# Designing a minibinder for a META domain-containing protein

The target is a META domain-containing protein from Sphingomonadaceae bacteria, possibly just one domain of it.

Target sequence: MTQRTLTTFPAIVAIALGLSACMTAPAQTDSAGLAGTMWSVEAVNGQSTAGRSDFTVAFSGTTFDARFGCRRATGNYAITYASNGDPRPGFRGYNARISGSPCTGTFAEQLGPEIISTATFSLDRQTDGRLMMAQPPTFILLRPLRR

Starting binder, 94 residues: SEEIRRELRRLYRELRRALRRLERKLRELRNADDDSDENRRNIEELRNLIQIARILLRIMRDMLDDGASDQNMSDAIAVVREHIRYIRRFLRRV

This is the structural model for those sequences.
């Protein structure tokens, strides 16, 4: 860690560091650019959910909140990076809670909450703005919500 | 339909067998005293495959016990077939 406690010139250094004095090396939780974003679910394991407004995922800095029709999954997420040179961030949901009315909805409504809550995904940003959350053969495909 | 239900039941049994193979492989790799990056990645992938297999088995059980539309059963059949093929390919590699 840093050993920046050696400075002995408080008055001049304090003024000179005034612009940066509020900054120490911060501890940050990486969100891989997910924090504050909202998405529609386009597919769950090849099952199309396009055109459904009740299939969404929202991310905060440390939480996800996902709807899969009548089912909802909320929890925390963590971002990891592989040491083997793969640039794609890893995503893992944890502390998840699945809720919703009793429903025997579509297969995607049953599967989606479970996999976003427990699977470890790579995050693959598509050139068209979609986000593939993948752990082959499992995936969730997301489209940015702008409308 | 009875044909779709029969296929779903067949795949349920096949996935259960695949799950047992995954669990045996996981024990084998954990007991191998192998700290390589490759072994750690294989263990993590095994854990993920086991988790998803258990989820799929529960959903398929619910479909068989409680009833499901033909469309929902057909969707499950397609996903489970692909998952089983992936498991078998993975197990040949590790």
């Amino acid at each position: 860690m840093t050993q920046r406690t050696l400075t002995t010139f408080p008055a001049i250094v304090a003024i000179a560091l005034g612009l940066s004095a509020c900054m120490t090396a911060p501890a940050q939780t990486d969100s891989a650019g997910l924090a504050g974003t909202m998405w529609s679910v386009e597919a769950v394991n090849g099952q199309s959910t396009a055109g459904r407004s009740d299939f969404t995922v929202a991310f905060s800095g440390t939480t996800f909140d996902a709807r899969f029709g009548c089912r909802r999954a909320t929890g925390n997420y963590a971002i990891t990076y592989a040491s083997n040179g793969d640039p794609r961030p890893g995503f893992r949901g944890y502390n998840a809670r699945i809720s919703g009315s009793p429903c025997t909805g579509t297969f995607a409504e049953q599967l989606g909450p479970e996999i976003i809550s427990t699977a470890t995904f790579s995050l693959d940003r598509q050139t068209d703005g979609r986000l593939m959350m993948a752990q082959p053969p499992t995936f969730i495909l997301l489209r940015p919500l702008r409308r | 339909s009875e044909e779709i239900r029969r296929e779903l039941r067949r795949l349920y049994r096949e996935l259960r067998r695949a799950l047992r193979r995954l669990e045996r492989k996981l024990r084998e790799l954990r007991n191998a005293d192998d700290d390589s990056d490759e072994n750690r990645r294989n263990i993590e992938e095994l854990r993920n495959l086991i988790q998803i297999a258990r989820i799929l088995l529960r959903i398929m059980r619910d479909m068989l016990d409680d009833g499901a539309s033909d469309q929902n059963m057909s969707d499950a059949i397609a996903v489970v077939r692909e998952h089983i093929r992936y498991i078998r390919r993975f197990l040949r590699r590790v």

The site includes a helical face bearing the target's Phe107, Gln110, Leu111, Glu114, Ile115 and Thr118. Nearby, its strand residues Gln135 and Thr138 flank a loop formed by Pro136 and Pro137. The binder approaches with helices 2 and 3.

All structures and outcomes here are computed predictions, unverified by experiment. Each step makes one change to the best design so far, called the template.

## Gln135 and the proline loop

Problem 1. Judge Asn48Ala, in binder helix 2: does predicted binding drop?

Solution. No, it holds steady. Alanine rests against target Gln135 as asparagine does, suggesting that the amide is dispensable. The template keeps Asn48.

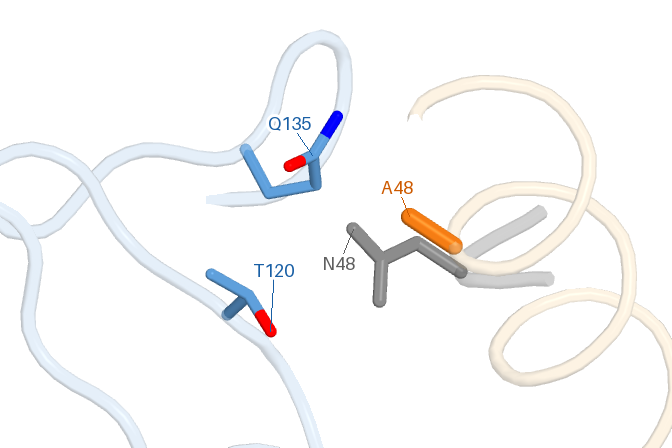
Asn48Ala beside target Thr120 and Gln135, with the old side chain gray, the new one orange and target residues blue. Throughout, dashed lines are the polar contacts of just the one model drawn; the description keeps to bonds found in a majority of the models.

Problem 2. Categorise Tyr86Leu, in helix 3: is it predicted to enhance affinity, reduce it or leave it alone?

Solution. It is predicted to reduce affinity sharply. Tyrosine covers target Pro136 and Pro137, whereas leucine reaches only Pro137. The binder's His83 also loses its packing on Pro137, though its Ile55 gains contact with target Ile115. Aromatic faces stack well on proline rings, which may explain the loss. Tyr86 stays.

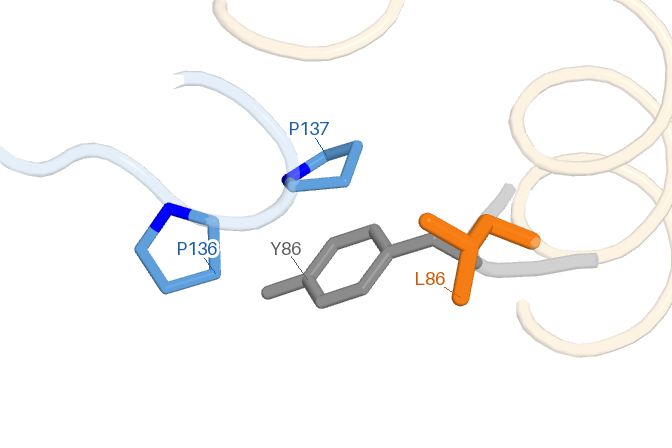
Tyr86Leu with target Pro136 and Pro137.

Problem 3. How does modelled binding shift, if at all, with Tyr86Phe?

Solution. It doesn't shift appreciably. Phenylalanine still covers both target prolines, so the ring appears to matter more than the hydroxyl. The template is unchanged.

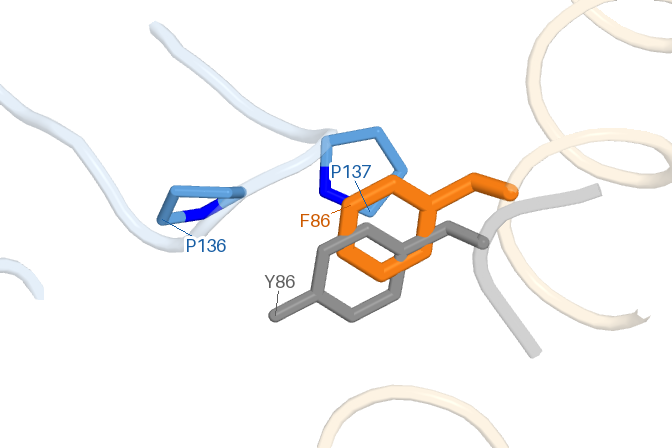
Tyr86Phe with target Pro136 and Pro137.

## Around Phe107

Problem 4. What is the net effect of Met63Tyr, in helix 2?

Solution. A net gain in predicted binding. Methionine packs against target Phe107. Tyrosine keeps that contact and also lies against target Gln110 and hydrogen bonds to it. A broad ring with a polar tip plausibly suits this pairing of aromatic and amide neighbours. The variant becomes the template.

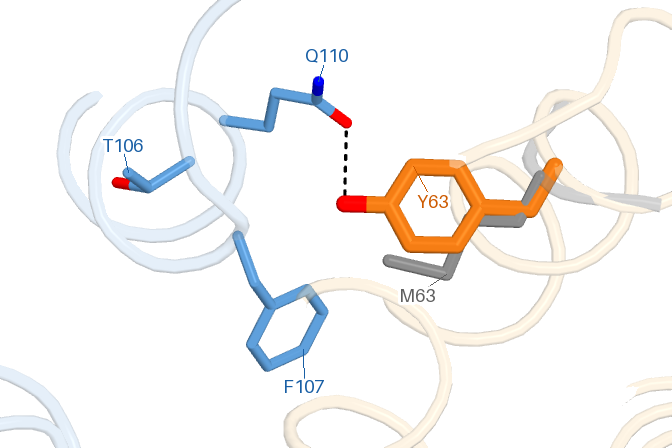
Met63Tyr with target Thr106, Phe107 and Gln110.

Problem 5. What would you expect Tyr63Asn to do to binding strength?

Solution. Probably weaken it. Asparagine hydrogen bonds to target Gln110 but no longer packs against it or Phe107, and the binder's Asn72 loses a hydrogen bond to the Phe107 backbone. The polar link alone seems insufficient. Tyr63 stays.

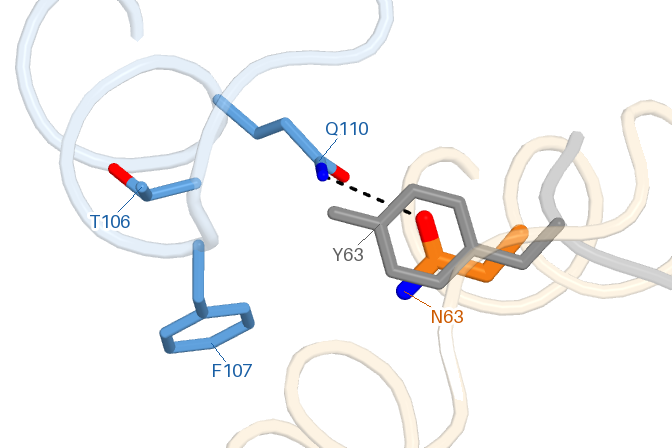
Tyr63Asn with target Thr106, Phe107 and Gln110.

Problem 6. Judge Ile59Ala, in helix 2: does computed binding drop?

Solution. No, it stays about level. Isoleucine touches target Phe107, Gln110 and Leu111, and alanine only Phe107. However, the binder's Leu56 now packs against Phe107 and Leu111, perhaps compensating. Its Tyr63 trades the Gln110 hydrogen bond for one to the target's Gly105 backbone, while its Asn72 loses contacts with Thr106 and Phe107. The template keeps Ile59.

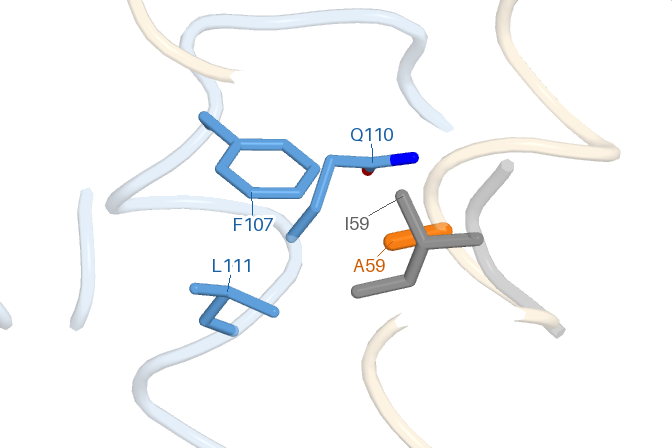
Ile59Ala with target Phe107, Gln110 and Leu111.

## From Thr118 to Thr138

Problem 7. Categorise Asn48Ala by its predicted effect on affinity, now that the template carries Tyr63.

Solution. Affinity-neutral in the model, as before. Either side chain sits against target Gln135, and Asn48 is retained.

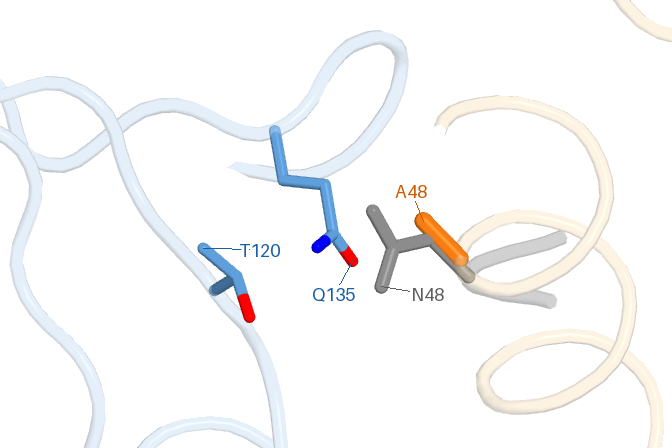
Asn48Ala with target Thr120 and Gln135.

Problem 8. Can you tell how predicted binding shifts with Tyr86Arg?

Solution. It shifts downward. Arginine packs against target Pro136 and hydrogen bonds to its backbone, but leaves Pro137. The binder's Gln51 also loses touch with target Thr118. Like leucine, arginine covers just one proline, and the new bond apparently cannot make up for that. Tyr86 stays.

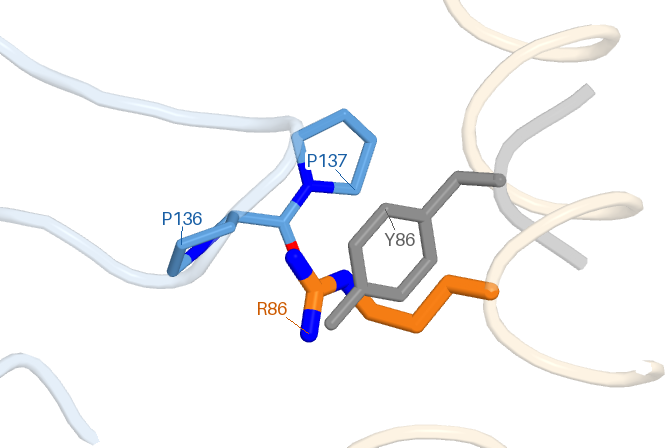
Tyr86Arg with target Pro136 and Pro137.

Problem 9. What is the net effect on the template of Gln51Leu, in helix 2?

Solution. Essentially no net effect on predicted binding. Both residues pack against target Thr118, so a more hydrophobic partner seems to offer no advantage there. The binder's Asn48 gains a hydrogen bond to the target's Thr120 backbone, without evident benefit. Gln51 remains.

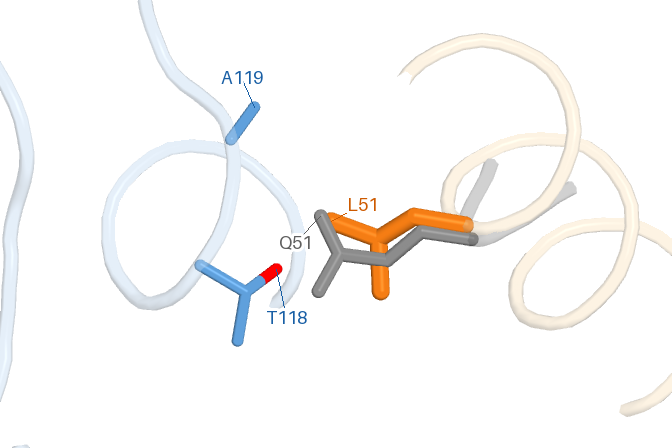
Gln51Leu with target Thr118 and Ala119.

Problem 10. What would you expect His83Asn, in helix 3, to do to binding strength?

Solution. Probably nothing much. Histidine packs against target Pro137 and hydrogen bonds to Thr138, while the smaller asparagine only grazes them. Those contacts seem to contribute little. The template keeps His83.

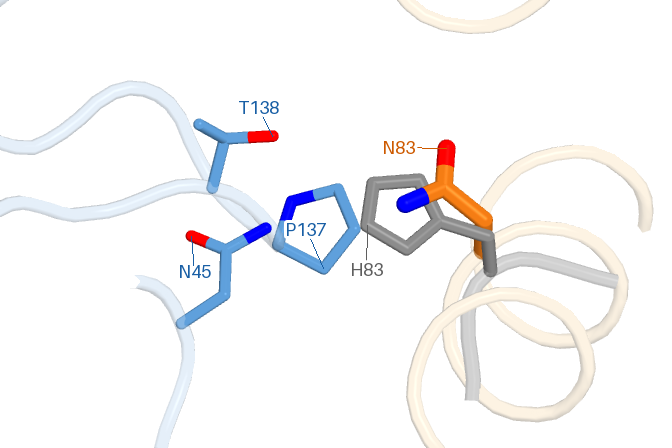
His83Asn with target Asn45, Pro137 and Thr138.

## The target's helical face

Problem 11. Judge Leu56Ala, in helix 2: does predicted binding drop?

Solution. Yes, it drops steeply. Leucine only brushes target Phe107 and Leu111, and alanine makes no lasting contact, so direct contacts hardly explain the loss. Elsewhere, the binder's Tyr63 leaves target Gln110 and bonds to the Gly105 and Phe107 backbone. Its Asn48 leaves target Gln135, and its Ile52 meets Thr138. Leucine may support the helices in their binding arrangement. Leu56 stays.

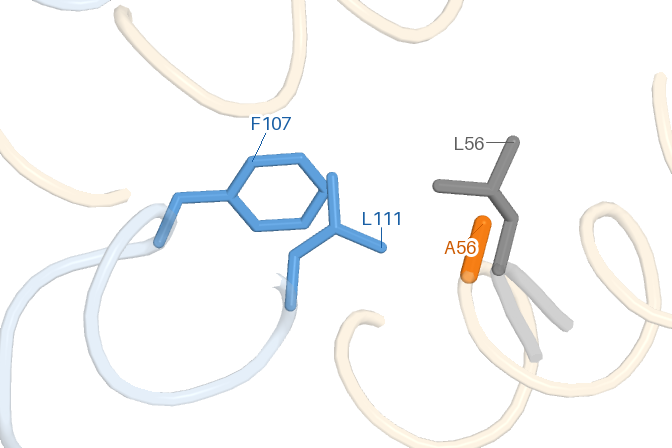
Leu56Ala with target Phe107 and Leu111.

Problem 12. Categorise Arg58Gly, in helix 2: is it predicted to enhance affinity, reduce it or neither?

Solution. It is predicted to be about neutral. Arginine forms a salt bridge with target Glu114, and glycine has no stable contact. Salt bridges exposed to water often add little, which may apply here. The template keeps Arg58.

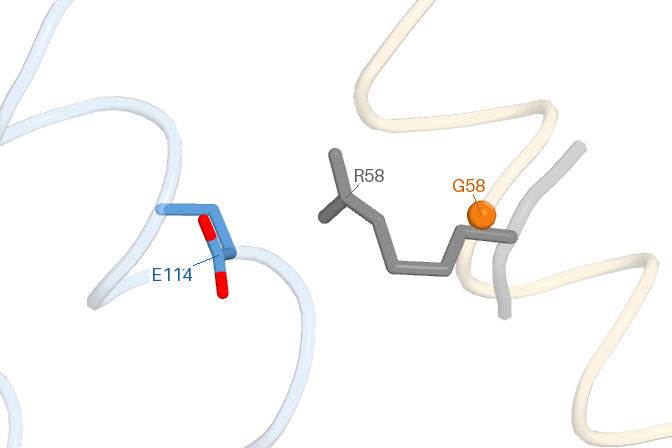
Arg58Gly with target Glu114.

## Across the site

Problem 13. How does modelled binding shift when Tyr86Phe is made with Tyr63 in place?

Solution. Again it doesn't shift appreciably. Either ring spans target Pro136 and Pro137, consistent with a dispensable hydroxyl. Tyr86 remains.

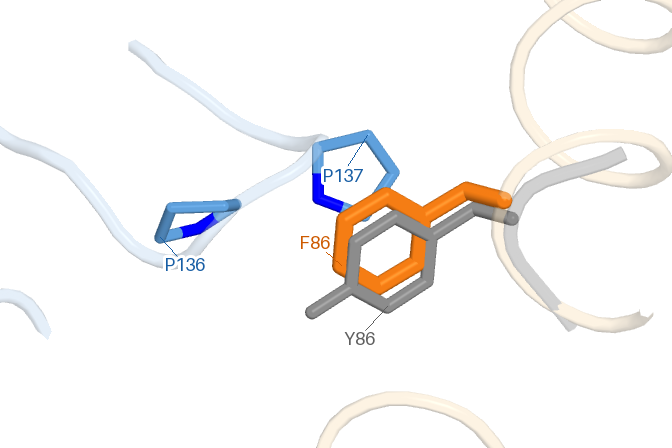
Tyr86Phe with target Pro136 and Pro137.

Problem 14. What is the net effect of Tyr63His?

Solution. A large net loss in predicted binding. Histidine scarcely reaches target Phe107 and Gln110, giving up tyrosine's packing and hydrogen bond. The binder's Asn72 loses its bond to the Phe107 backbone, although Leu56 moves against that residue. A smaller, more polar ring seems unable to fill tyrosine's place. Tyr63 stays.

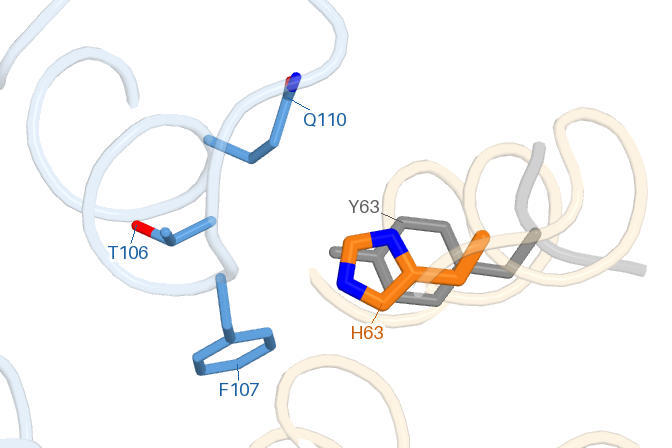
Tyr63His with target Thr106, Phe107 and Gln110.

Problem 15. What would you expect Asn48Ser to do to binding strength?

Solution. Probably nothing of note. Serine sits against target Gln135 just as asparagine and alanine do, so small side chains appear interchangeable here. The template is unchanged.

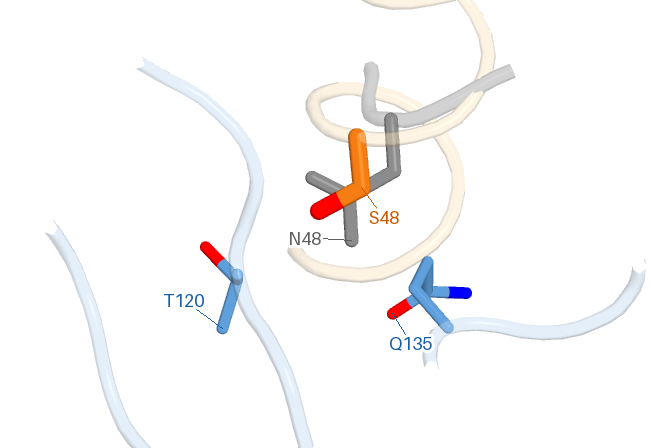
Asn48Ser with target Thr120 and Gln135.

Problem 16. Judge Glu45Lys, in binder helix 2: does predicted binding drop?

Solution. No, it climbs. Glutamate has no lasting contact with the target, whereas lysine hydrogen bonds to target Gln135 and the Pro136 backbone. Its long side chain can donate a hydrogen bond to a carbonyl oxygen, which a carboxylate cannot, and this probably helps. The binder's Glu44 also gains a bond to target Thr120, and its Asn48 one to the Thr120 backbone, while its Gln51 leaves Thr118. This variant becomes the template.

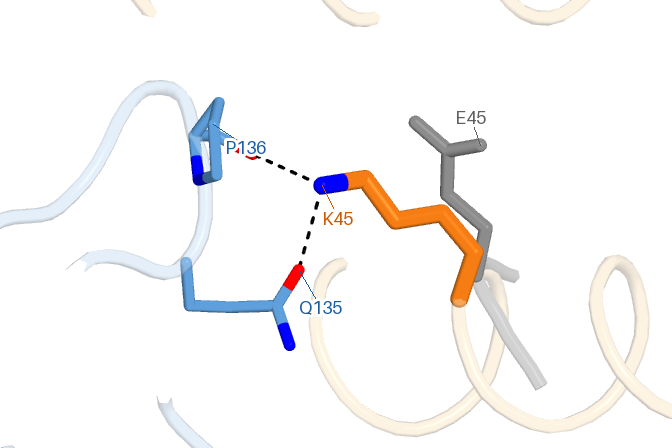
Glu45Lys with target Gln135 and Pro136.

## What the target wants

The best design carries Met63Tyr and Glu45Lys. It is predicted to bind far better than the starting binder, with a confidently modelled interface.

Final sequence: SEEIRRELRRLYRELRRALRRLERKLRELRNADDDSDENRRNIEKLRNLIQIARILLRIMRDYLDDGASDQNMSDAIAVVREHIRYIRRFLRRV

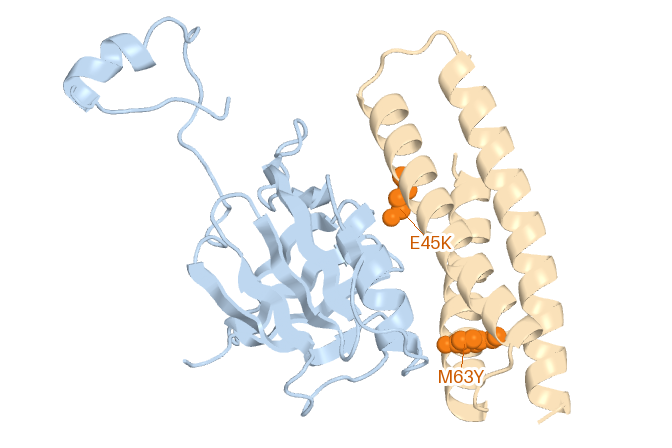
The final complex, with the target pale blue, the binder pale orange and the side chains that differ from the start as orange spheres.

The predictions favor tyrosine at binder position 63, packed against target Phe107 and bonded to Gln110. They favor tyrosine or phenylalanine at 86, spanning both target prolines, and lysine at 45, donating hydrogen bonds to target Gln135 and Pro136. They also favor keeping Leu56, despite its slight direct contact.

The binder's Ile52, Ile55, Asn72, Asp75, Ala76 and Val79 line the interface too, but are untested. Positions 48, 51, 58, 59 and 83 each tolerate the single changes tried.

The predictions argue against asparagine or histidine at 63, leucine or arginine at 86, and alanine at 56. At 63 and 86, they suggest that a hydrogen bond does not make up for lost ring packing.